A binder for this site on a transcriptional repressor from Psychrobacillus soli has a mixed surface to deal with. Greasy helical side chains sit among lysines and a glutamate, next to a polar loop. The problem is to cover the hydrocarbon without stranding charges or hydrogen-bonding groups away from water.

The target: MSMMLQDRMNEISQVVIKKGYKMTVQRKITVQIFLEHPNGHLSSKEVYFLAKVKYPDVGIATIYRNLDLLTKIHIIEKTNFGNRLSFFDLCNEK

The starting nanobody: DVQLVESGGGLVQPGGSLRLSCAASESIFRNSDMAWYRQGPGEQRELVAVILRDGKNSYADSVKGRFTISRDNAKNMVYLLMSNLRPEDTAVYYCNRISREPWGQGTQVTVSS

Predicted structure:
């Protein structure tokens, strides 16, 4: 991960901590995936398959809970389409 | 025009092998992690395997040990080597970058005795 991405990860980690949550390894991996795919709308399964590359033992339920949490605290944004698909993107607002 | 072309599908007996190919336009392939998806009759499209631009990969549990994903970055190609095929692998197979649109037409794989 580049130094610029590491600085962004540190900023996001501080937001998570200030909101009262721990920055677990799996949560950090989830954020890293979005930092490495800034232009892509990622489905929850795509995040899971990408996370398995970095942490083979990660469970899909853990990824779903992390996506829900990161959406709740506005690190990522969830977009629902009418054809059953939800996609997630890193929020750019500060 | 953005293009994905899947090929290499066909009719094969259980236990057989096929090698799928995906030719992607440079605009799709450039700096993209790629994946194979499949859709069986009446089913939702599901992820089969992903491959990062550095070659690291992961697989669905149902195909692990039987399928191998690979990529050739110089030719903008992705491959899926399928071994020990089973009837439940019958599907249309699609390749794409991890993001969404567009989709190609897919290539049909039918595993039947």
């Amino acid at each position: 991960m580049s130094m610029m991405l590491q600085d962004r990860m540190n900023e996001i980690s501080q937001v998570v901590i200030k909101k009262g949550y721990k920055m677990t390894v799996q949560r950090k991996i989830t954020v890293q995936i979005f930092l490495e795919h800034p232009n892509g709308h990622l489905s929850s399964k795509e995040v899971y398959f990408l996370a398995k590359v970095k942490y083979p033992d990660v469970g899909i339920a853990t990824i779903y809970r992390n996506l829900d949490l990161l959406t709740k605290i506005h690190i990522i944004e969830k977009t629902n389409f009418g054809n059953r698909l939800s996609f997630f993107d890193l929020c750019n607002e500060k | 025009d953005v293009q994905l072309v899947e090929s290499g599908g066909g009719l094969v007996q259980p236990g057989g092998s096929l090698r799928l190919s995906c030719a992607a336009s440079e605009s799709i392939f450039r700096n993209s992690d790629m994946a194979w998806y499949r859709q069986g009759p009446g089913e939702q499209r599901e992820l089969v395997a992903v491959i990062l631009r550095d070659g690291k990969n992961s697989y669905a549990d149902s195909v692990k040990g039987r399928f191998t994903i690979s990529r050739d970055n110089a030719k903008n190609m992705v491959y899926l080597l399928m071994s020990n095929l089973r009837p439940e692998d019958t599907a249309v197979y699609y390749c794409n970058r991890i993001s969404r649109e567009p989709w190609g037409q897919g290539t049909q794989v039918t595993v039947s005795s």

All structures and binding outcomes here come from computation, not measurement. Numbering runs sequentially along each chain, with no antibody scheme. Every replacement is made in the nanobody, on the best design so far, called the incumbent.

## Round 1: CDR2 and CDR3

The replacements are Ser58→Pro, Tyr59→Asn, Ser99→Asn and Arg100→Ser. Ser58 hydrogen-bonds to the backbone of target Phe49, and Tyr59's backbone to target Lys52. Ser99 grazes target His41 and Glu46, while Arg100 has no lasting partner.

With these changes, the predicted association seems to deteriorate sharply, and no reliable pose emerges. Proline cannot make serine's hydrogen bond, but the blame could lie elsewhere.

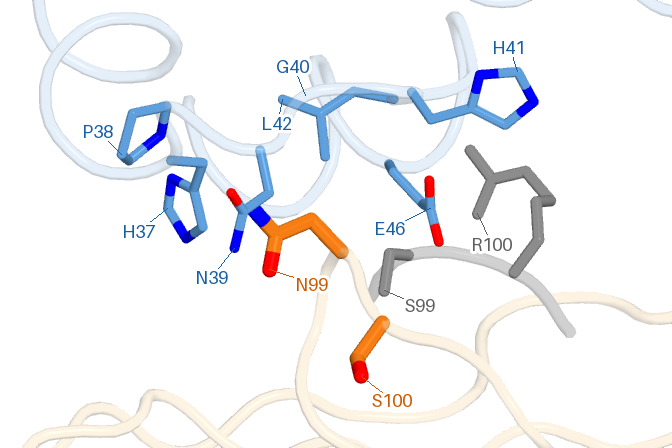
Ser99→Asn and Arg100→Ser near target His41 and Glu46, with old side chains gray, new ones orange and target residues blue. The close-ups each come from a single predicted structure, whose polar contacts are dashed; a bond that most other predictions lack is treated as absent in the text.

## Round 2: Hydrocarbon in CDR3

Tyr59→His joins Ile98→Met, Ser99→Leu and Arg100→Leu. Ile98 rests against target Glu46 and Leu50; the others sit as before.

This variant is expected to lose affinity. His59 and Met98 keep the old contacts, Leu99 brushes target Asn39 and Gly40, and Leu100 reaches target His41 and Phe87. The contacts don't explain the loss.

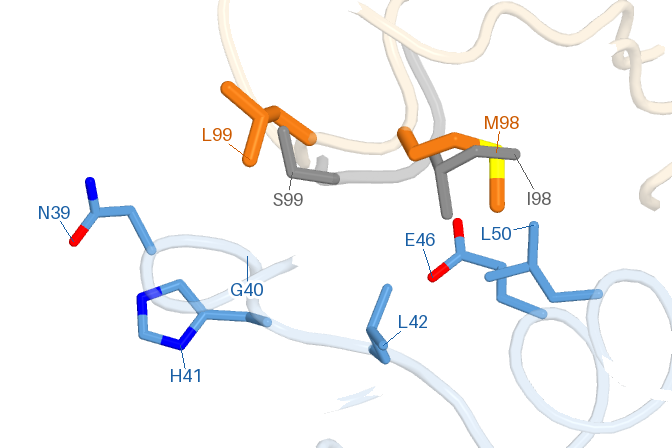
Ile98→Met and Ser99→Leu near target Gly40, Glu46 and Leu50.

## Round 3: Another positive charge

Arg100→Lys swaps a residue with no regular partner for one of the same charge.

Predicted binding stays put, and so does the incumbent. Lysine only skims target Asn39, apparently too lightly to matter.

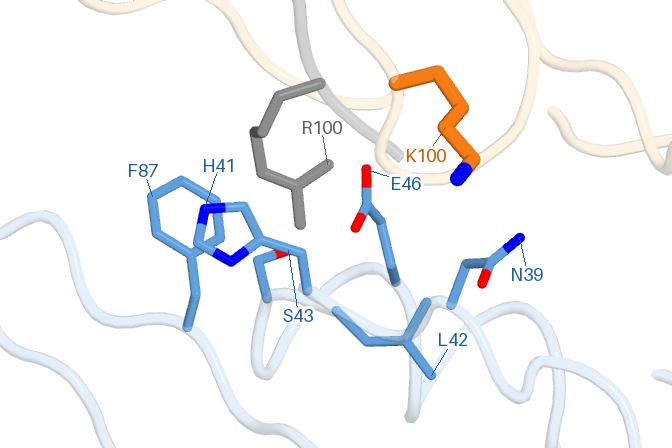
Arg100→Lys near target Asn39 and His41.

## Round 4: Along CDR2

Arg100→Lys returns with Leu52→Met, Asn57→Thr and Ser58→Thr. Leu52 leans on target Val53, Asn57 grazes it, and Ser58 meets target Phe49 and Lys52.

The computed consequence is weakened binding, with an uncertain pose. Since lysine was neutral alone, suspicion falls on the CDR2 group.

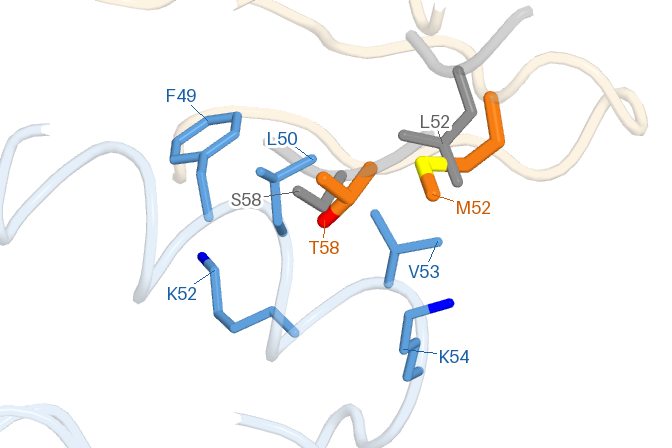
Ser58→Thr and Leu52→Met near target Phe49, Lys52 and Val53.

## Round 5: Glycine at 100

Arg100→Gly removes that unpartnered side chain entirely.

Honestly, this mutant looks like an improvement in the model, and it becomes the incumbent. Glycine makes no consistent contact either, but neighboring Ser99 now hydrogen-bonds to the backbone of target Gly40. Extra flexibility may let CDR3 settle against the target's loop.

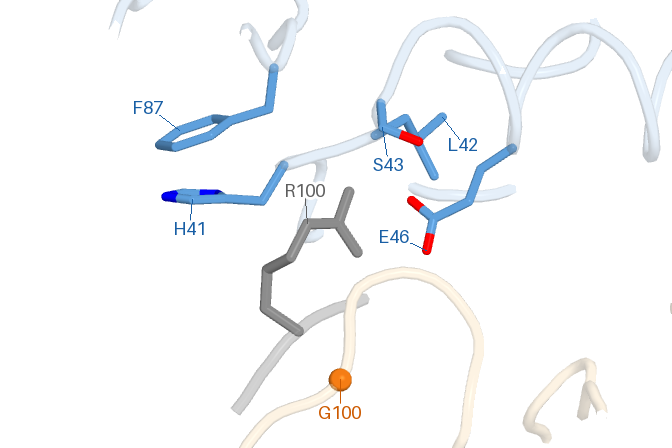
Arg100→Gly near target His41, Glu46 and Phe87.

## Round 6: Aromatics in CDR2

Next come Val50→Phe, Lys56→Trp, Ser58→Phe and Ser99→Leu. Val50 and Ser58 meet target Phe49, and Lys56 lies against target Val53. Ser99 hydrogen-bonds to target Gly40 and Glu46 and touches its His41 and Leu42.

As a result, predicted affinity decreases steeply, and the pose is unresolved. The rings may crowd the helix, and leucine cannot supply serine's side-chain hydrogen bond.

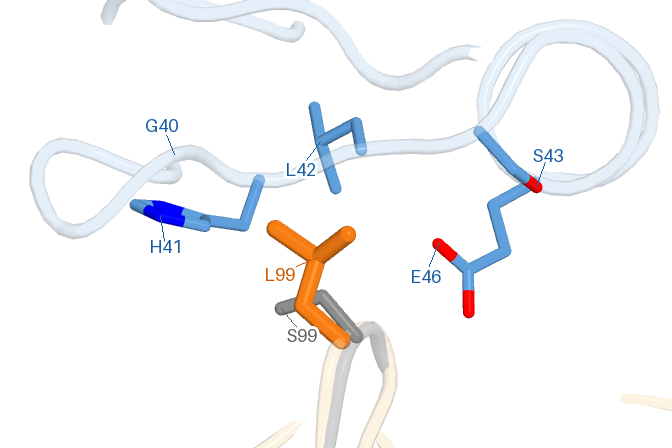
Ser99→Leu, laid onto the earlier design's pose, near target Gly40, His41 and Glu46.

## Round 7: Rearranging charges

This round combines Asp33→Lys, Leu52→Asp, Arg53→Lys and Ile98→Phe. Asp33 hydrogen-bonds to target His37, Leu52 covers target Val53, and Ile98 meets target Glu46 and Leu50. The binder's Arg53 has no stable contact.

The modelled association seems to deteriorate badly, leaving no trustworthy pose. Reversing the charge beside histidine and setting a carboxylate against valine are both plausible causes.

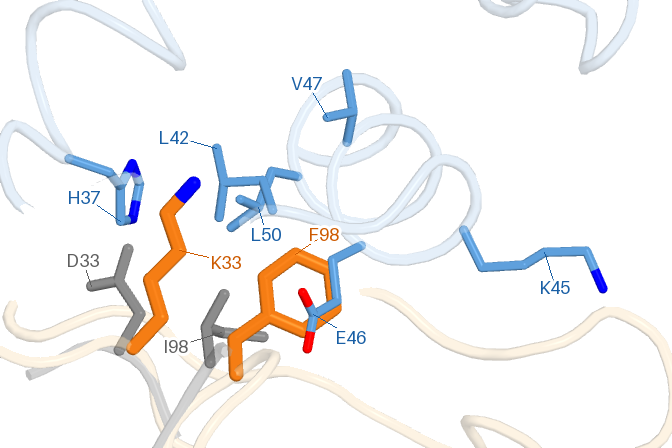
Ile98→Phe and Asp33→Lys, laid onto the earlier design's pose, near target His37, Glu46 and Leu50.

## Round 8: Resizing side chains

The replacements are Lys56→Arg, Ser58→Tyr, Ile98→Val and Ser99→Gly. Lys56 and Ser58 face target Val53, Phe49 and Lys52; Ile98 faces target Glu46 and Leu50; Ser99 lies along the target's loop.

This variant is predicted to gain affinity, and all four carry forward. Tyr58 lies against target Phe49 and Lys52, Val98 adds target His37, and Gly99 bonds backbone to backbone with target His41. Framework Gln44 picks up target Leu85.

Both serines' old hydrogen bonds go, as does Tyr59's, and Arg56 keeps target Val53 but nears the like-charged target Lys54. Broader helix coverage and a closer CDR3 may outweigh these costs, though no replacement can claim the credit alone.

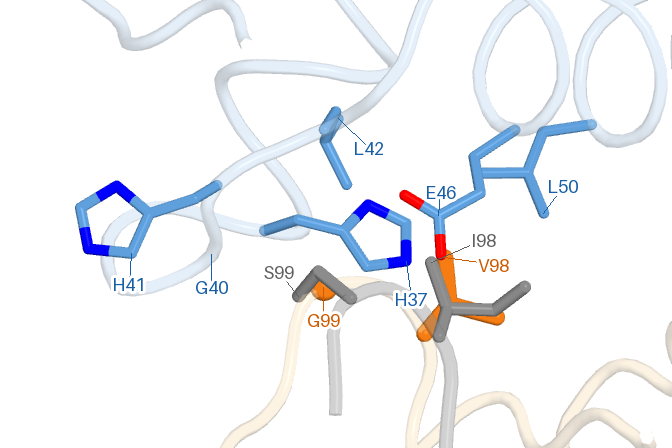
Ser99→Gly and Ile98→Val near target His37, His41 and Glu46.

## Round 9: Moving the rings

Val50→Trp, Leu52→Val, Asn57→Tyr and Tyr58→Asp all face the helix. Val50 and Tyr58 share target Phe49, while Leu52 and, faintly, Asn57 touch target Val53.

Predicted binding goes far down, with no dependable pose. Tryptophan may be too large, and aspartate is a poor cover for phenylalanine.

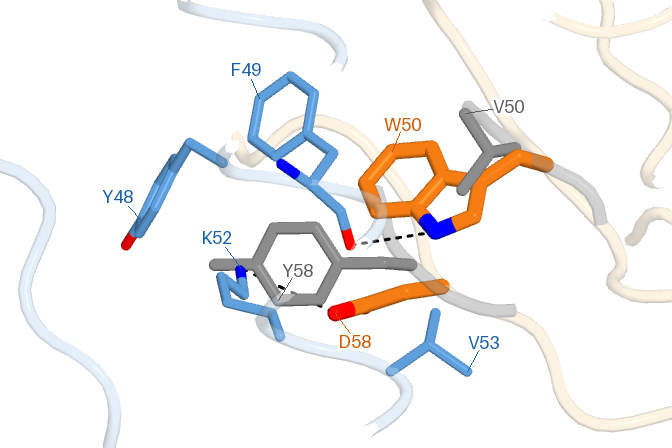
Tyr58→Asp and Val50→Trp near target Phe49 and Lys52.

## Round 10: Amides at 33 and 58

Asp33→Asn alters the partner of target His37. Leu52→Ile and Asn57→Ser alter the neighbors of target Val53, and Tyr58→Asn the ring against target Phe49 and Lys52.

The expected consequence is greatly weakened binding, and the model cannot place the nanobody with confidence. Losing the charge or the ring could each contribute.

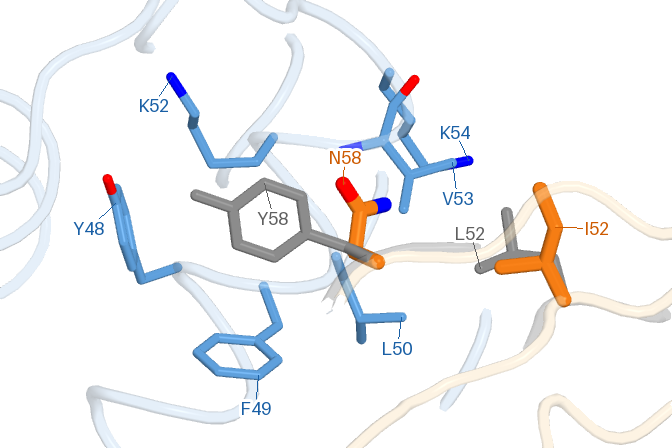
Tyr58→Asn and Leu52→Ile, laid onto the earlier design's pose, near target Phe49, Lys52 and Val53.

## Round 11: Rings at 33 and 52

Asp33→Tyr again changes the partner of target His37, while Leu52→Trp, Arg56→Leu and Asn57→Gly change residues around target Val53.

The mutant looks like a big step backward in the prediction, its pose in doubt. Dropping the charge near target Lys54 is evidently no rescue, perhaps because the new rings need too much room.

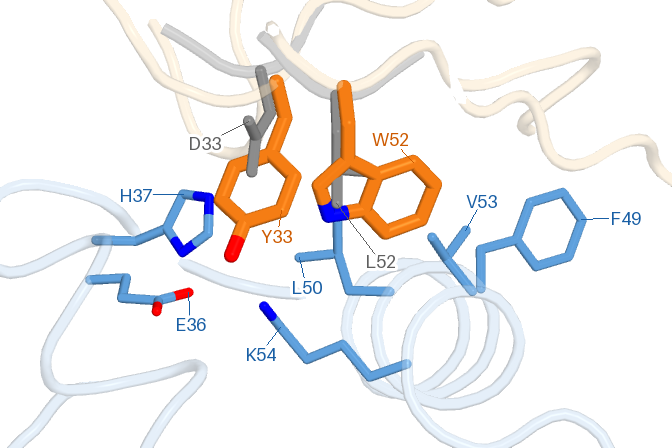
Leu52→Trp and Asp33→Tyr, laid onto the earlier design's pose, near target His37, Leu50 and Val53.

## Round 12: Methionine at 59

Tyr59→Met replaces a residue that now just brushes target Phe49.

Computed affinity holds, and the incumbent stays. Methionine is equally peripheral, and a contact gained between framework Leu47 and target Lys45 makes no evident difference.

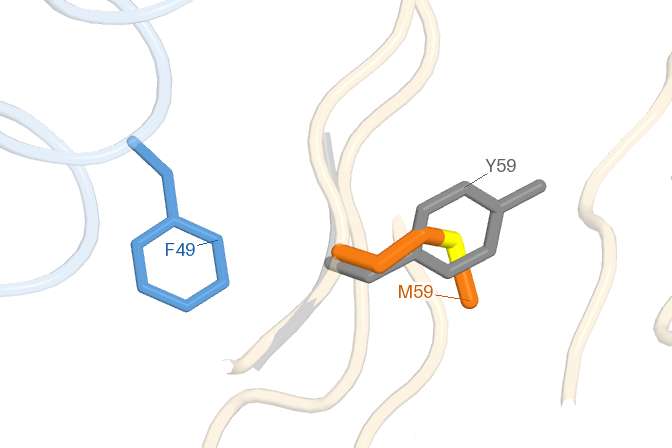
Tyr59→Met beside target Phe49.

## Round 13: Glycine in CDR1

Asn31→Gly removes a side chain with no persistent target contact.

The predicted association seems to hold, so the replacement is not kept. Glycine finds no partner either, as expected away from the interface.

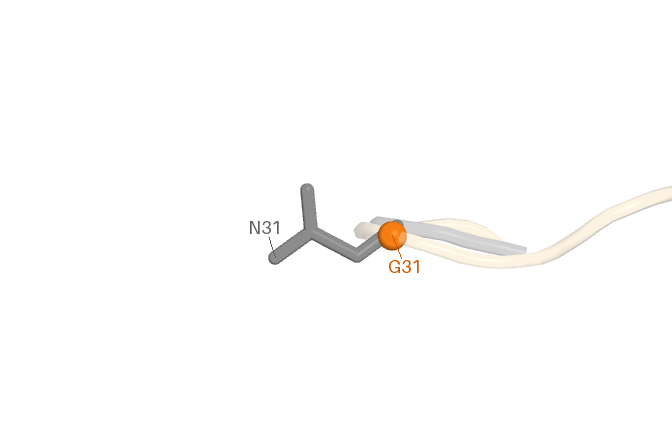
Asn31→Gly, with no target residue close enough to draw.

## Round 14: CDR1 and CDR2

Ser32→Asn accompanies Leu52→Val and Tyr59→Met. Ser32 has no regular partner, Leu52 covers target Val53, and Tyr59 grazes target Phe49.

This variant is expected to gain affinity and becomes the incumbent. Val52 keeps target Val53, Val50 adds target Leu50, Leu47 meets target Lys45, and Arg56 no longer sits close to target Lys54. Met59 was neutral alone and Asn32 makes no steady contact, so the shorter Val52 may permit a snugger fit. It is never tested alone, however, and did not save round 9.

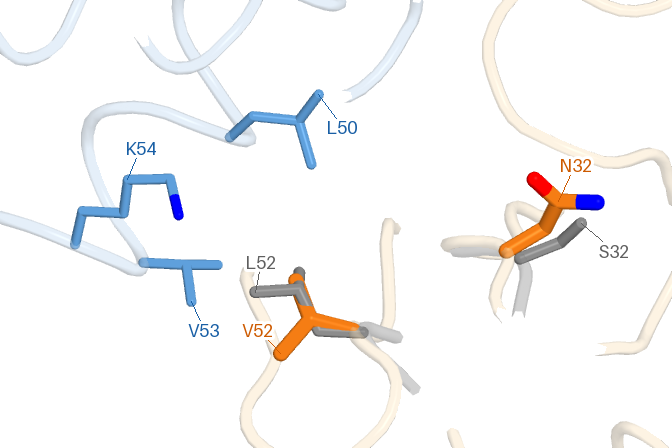
Leu52→Val and Ser32→Asn, with target Leu50, Val53 and Lys54.

## Round 15: Around the helix

The replacements are Asp33→Ser, Val50→Leu, Arg56→Lys and Tyr58→Trp. Asp33 bonds to target His37 and touches target Leu50. Val50 meets target Phe49 and Leu50, Arg56 target Val53, and Tyr58 target Phe49 and Lys52.

Modelled binding goes down sharply. The new residues keep nearly all those contacts, but Gln44 loses target Leu85 and Val98 loses target His37. Added bulk may shift the whole nanobody, and serine's hydrogen bond lacks aspartate's charge.

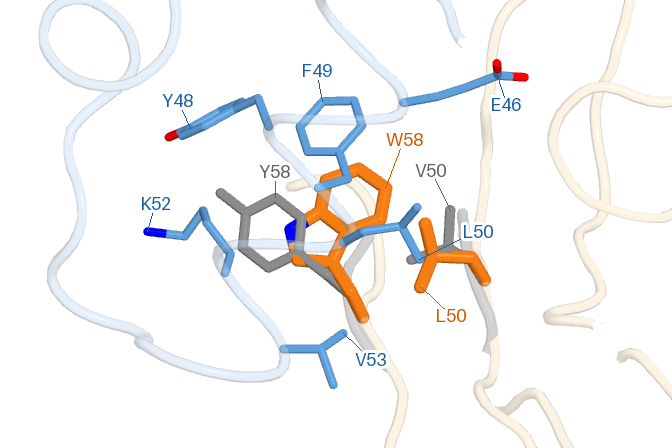
Val50→Leu and Tyr58→Trp near target Phe49, Leu50 and Lys52.

## Round 16: An acid at 99

Gly99→Glu adds a side chain where the binder's backbone bonds to that of target His41.

The predicted consequence is much weaker binding, with no convincing pose. Glutamate probably crowds this close approach and may repel target Glu46.

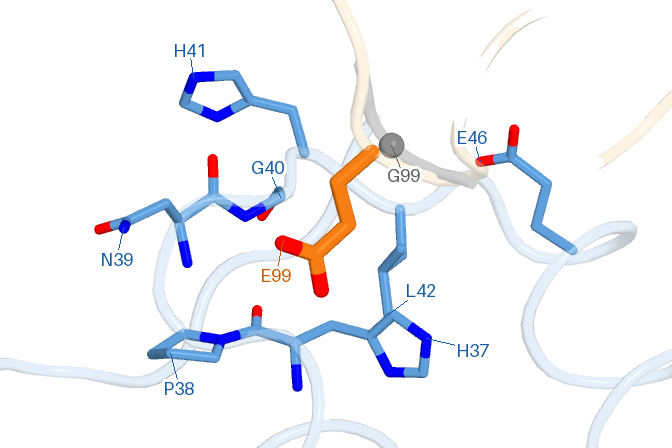
Gly99→Glu, laid onto the earlier design's pose, near target His41 and Glu46.

## Round 17: Methionine at 50

Val50→Met lengthens a residue nestled against target Phe49 and Leu50.

In the model, this looks like a step backward. Methionine keeps both and reaches target Glu46, but Ala60 loses target Phe49 and Val98 loses target His37. The longer chain probably props the surfaces apart, consistent with the poor showing of every variant enlarged here.

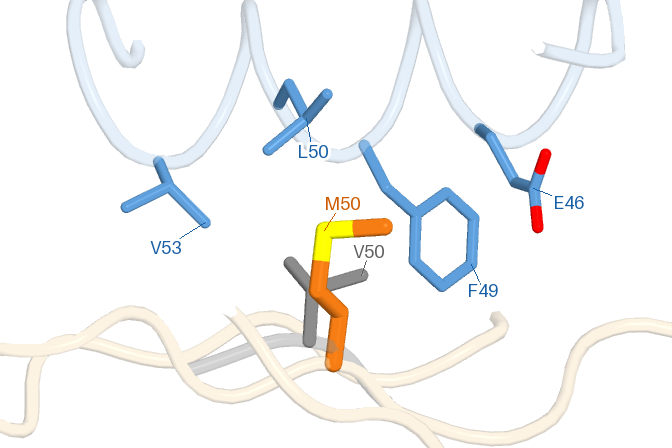
Val50→Met near target Glu46, Phe49 and Leu50.

## Round 18: Histidine at 98

Val98→His puts a polar ring where valine touches target His37 and Glu46.

Expected affinity decreases heavily, and the pose becomes unreliable. The spot seems to suit compact hydrocarbon, which fits the earlier variants carrying methionine or phenylalanine.

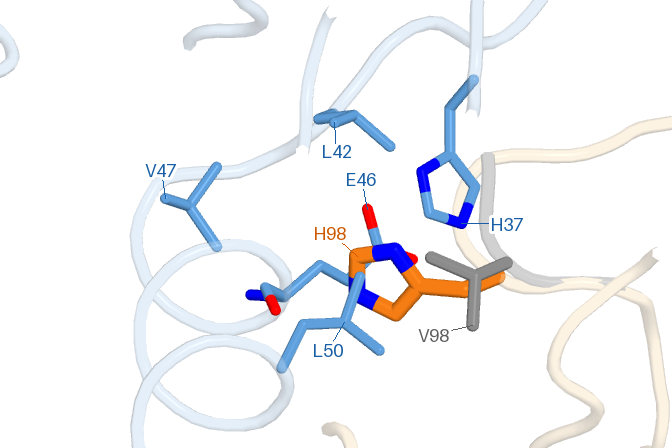
Val98→His, laid onto the earlier design's pose, near target His37, Glu46 and Leu50.

## Round 19: Rings in both loops

Asn57→Trp and Tyr58→Val join Arg97→Tyr and Gly99→His. Asn57 skims target Val53, Tyr58 covers target Phe49 and Lys52, Arg97 grazes target Asn39 and Gly40, and Gly99 bonds to target His41.

The predicted association seems to deteriorate greatly. Trp57 stays peripheral, Val58 adds target Val53, and Tyr97 has no stable partner. His99 hydrogen-bonds to target His41 and Glu46, yet Val50 loses target Leu50 and Val98 loses target His37. The new contacts may come at the expense of the central fit.

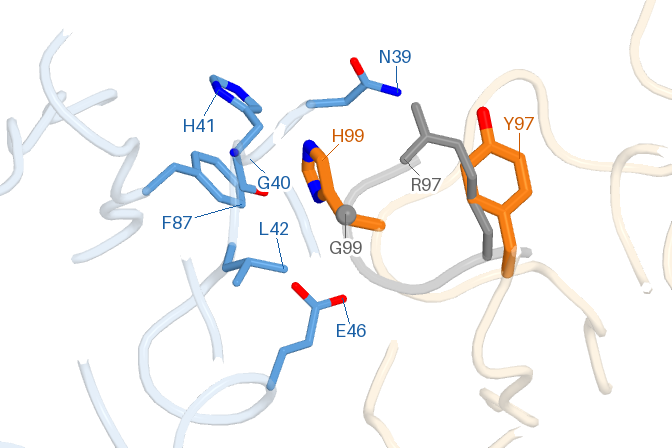
Gly99→His and Arg97→Tyr near target Gly40, His41 and Glu46.

## What this target wants

The best design is that of round 14, predicted to bind far better than the start, with a confidently modelled interface: DVQLVESGGGLVQPGGSLRLSCAASESIFRNNDMAWYRQGPGEQRELVAVIVRDGRNYMADSVKGRFTISRDNAKNMVYLLMSNLRPEDTAVYYCNRVGGEPWGQGTQVTVSS

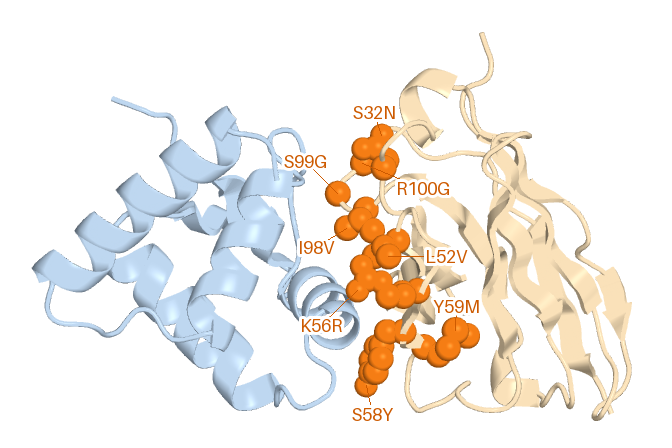
The final complex, with the target pale blue, the binder pale orange and side chains that differ from the start as orange spheres.

Against the target's Phe49, Leu50 and Val53, the predictions favor compact hydrocarbon at binder positions 50 and 52, flanked by Tyr58 and Arg56. In CDR3 they favor Val98 against target His37 and Glu46, then glycines at 99 and 100, which seem to let the backbone reach target His41.

Asp33 is worth keeping for target His37, though it was only ever replaced in combination. The framework, left unchanged, contributes too: Tyr37 hydrogen-bonds to target Glu46, Gln44 meets target Asn83 and Leu85, and Leu47 and Ala60 help surround target Phe49.

Binder positions 31 and 59 tolerate the single changes tried. The predictions argue most directly against extra bulk at 50, a polar ring at 98 and an acid at 99, and against new contacts that displace the existing close fit.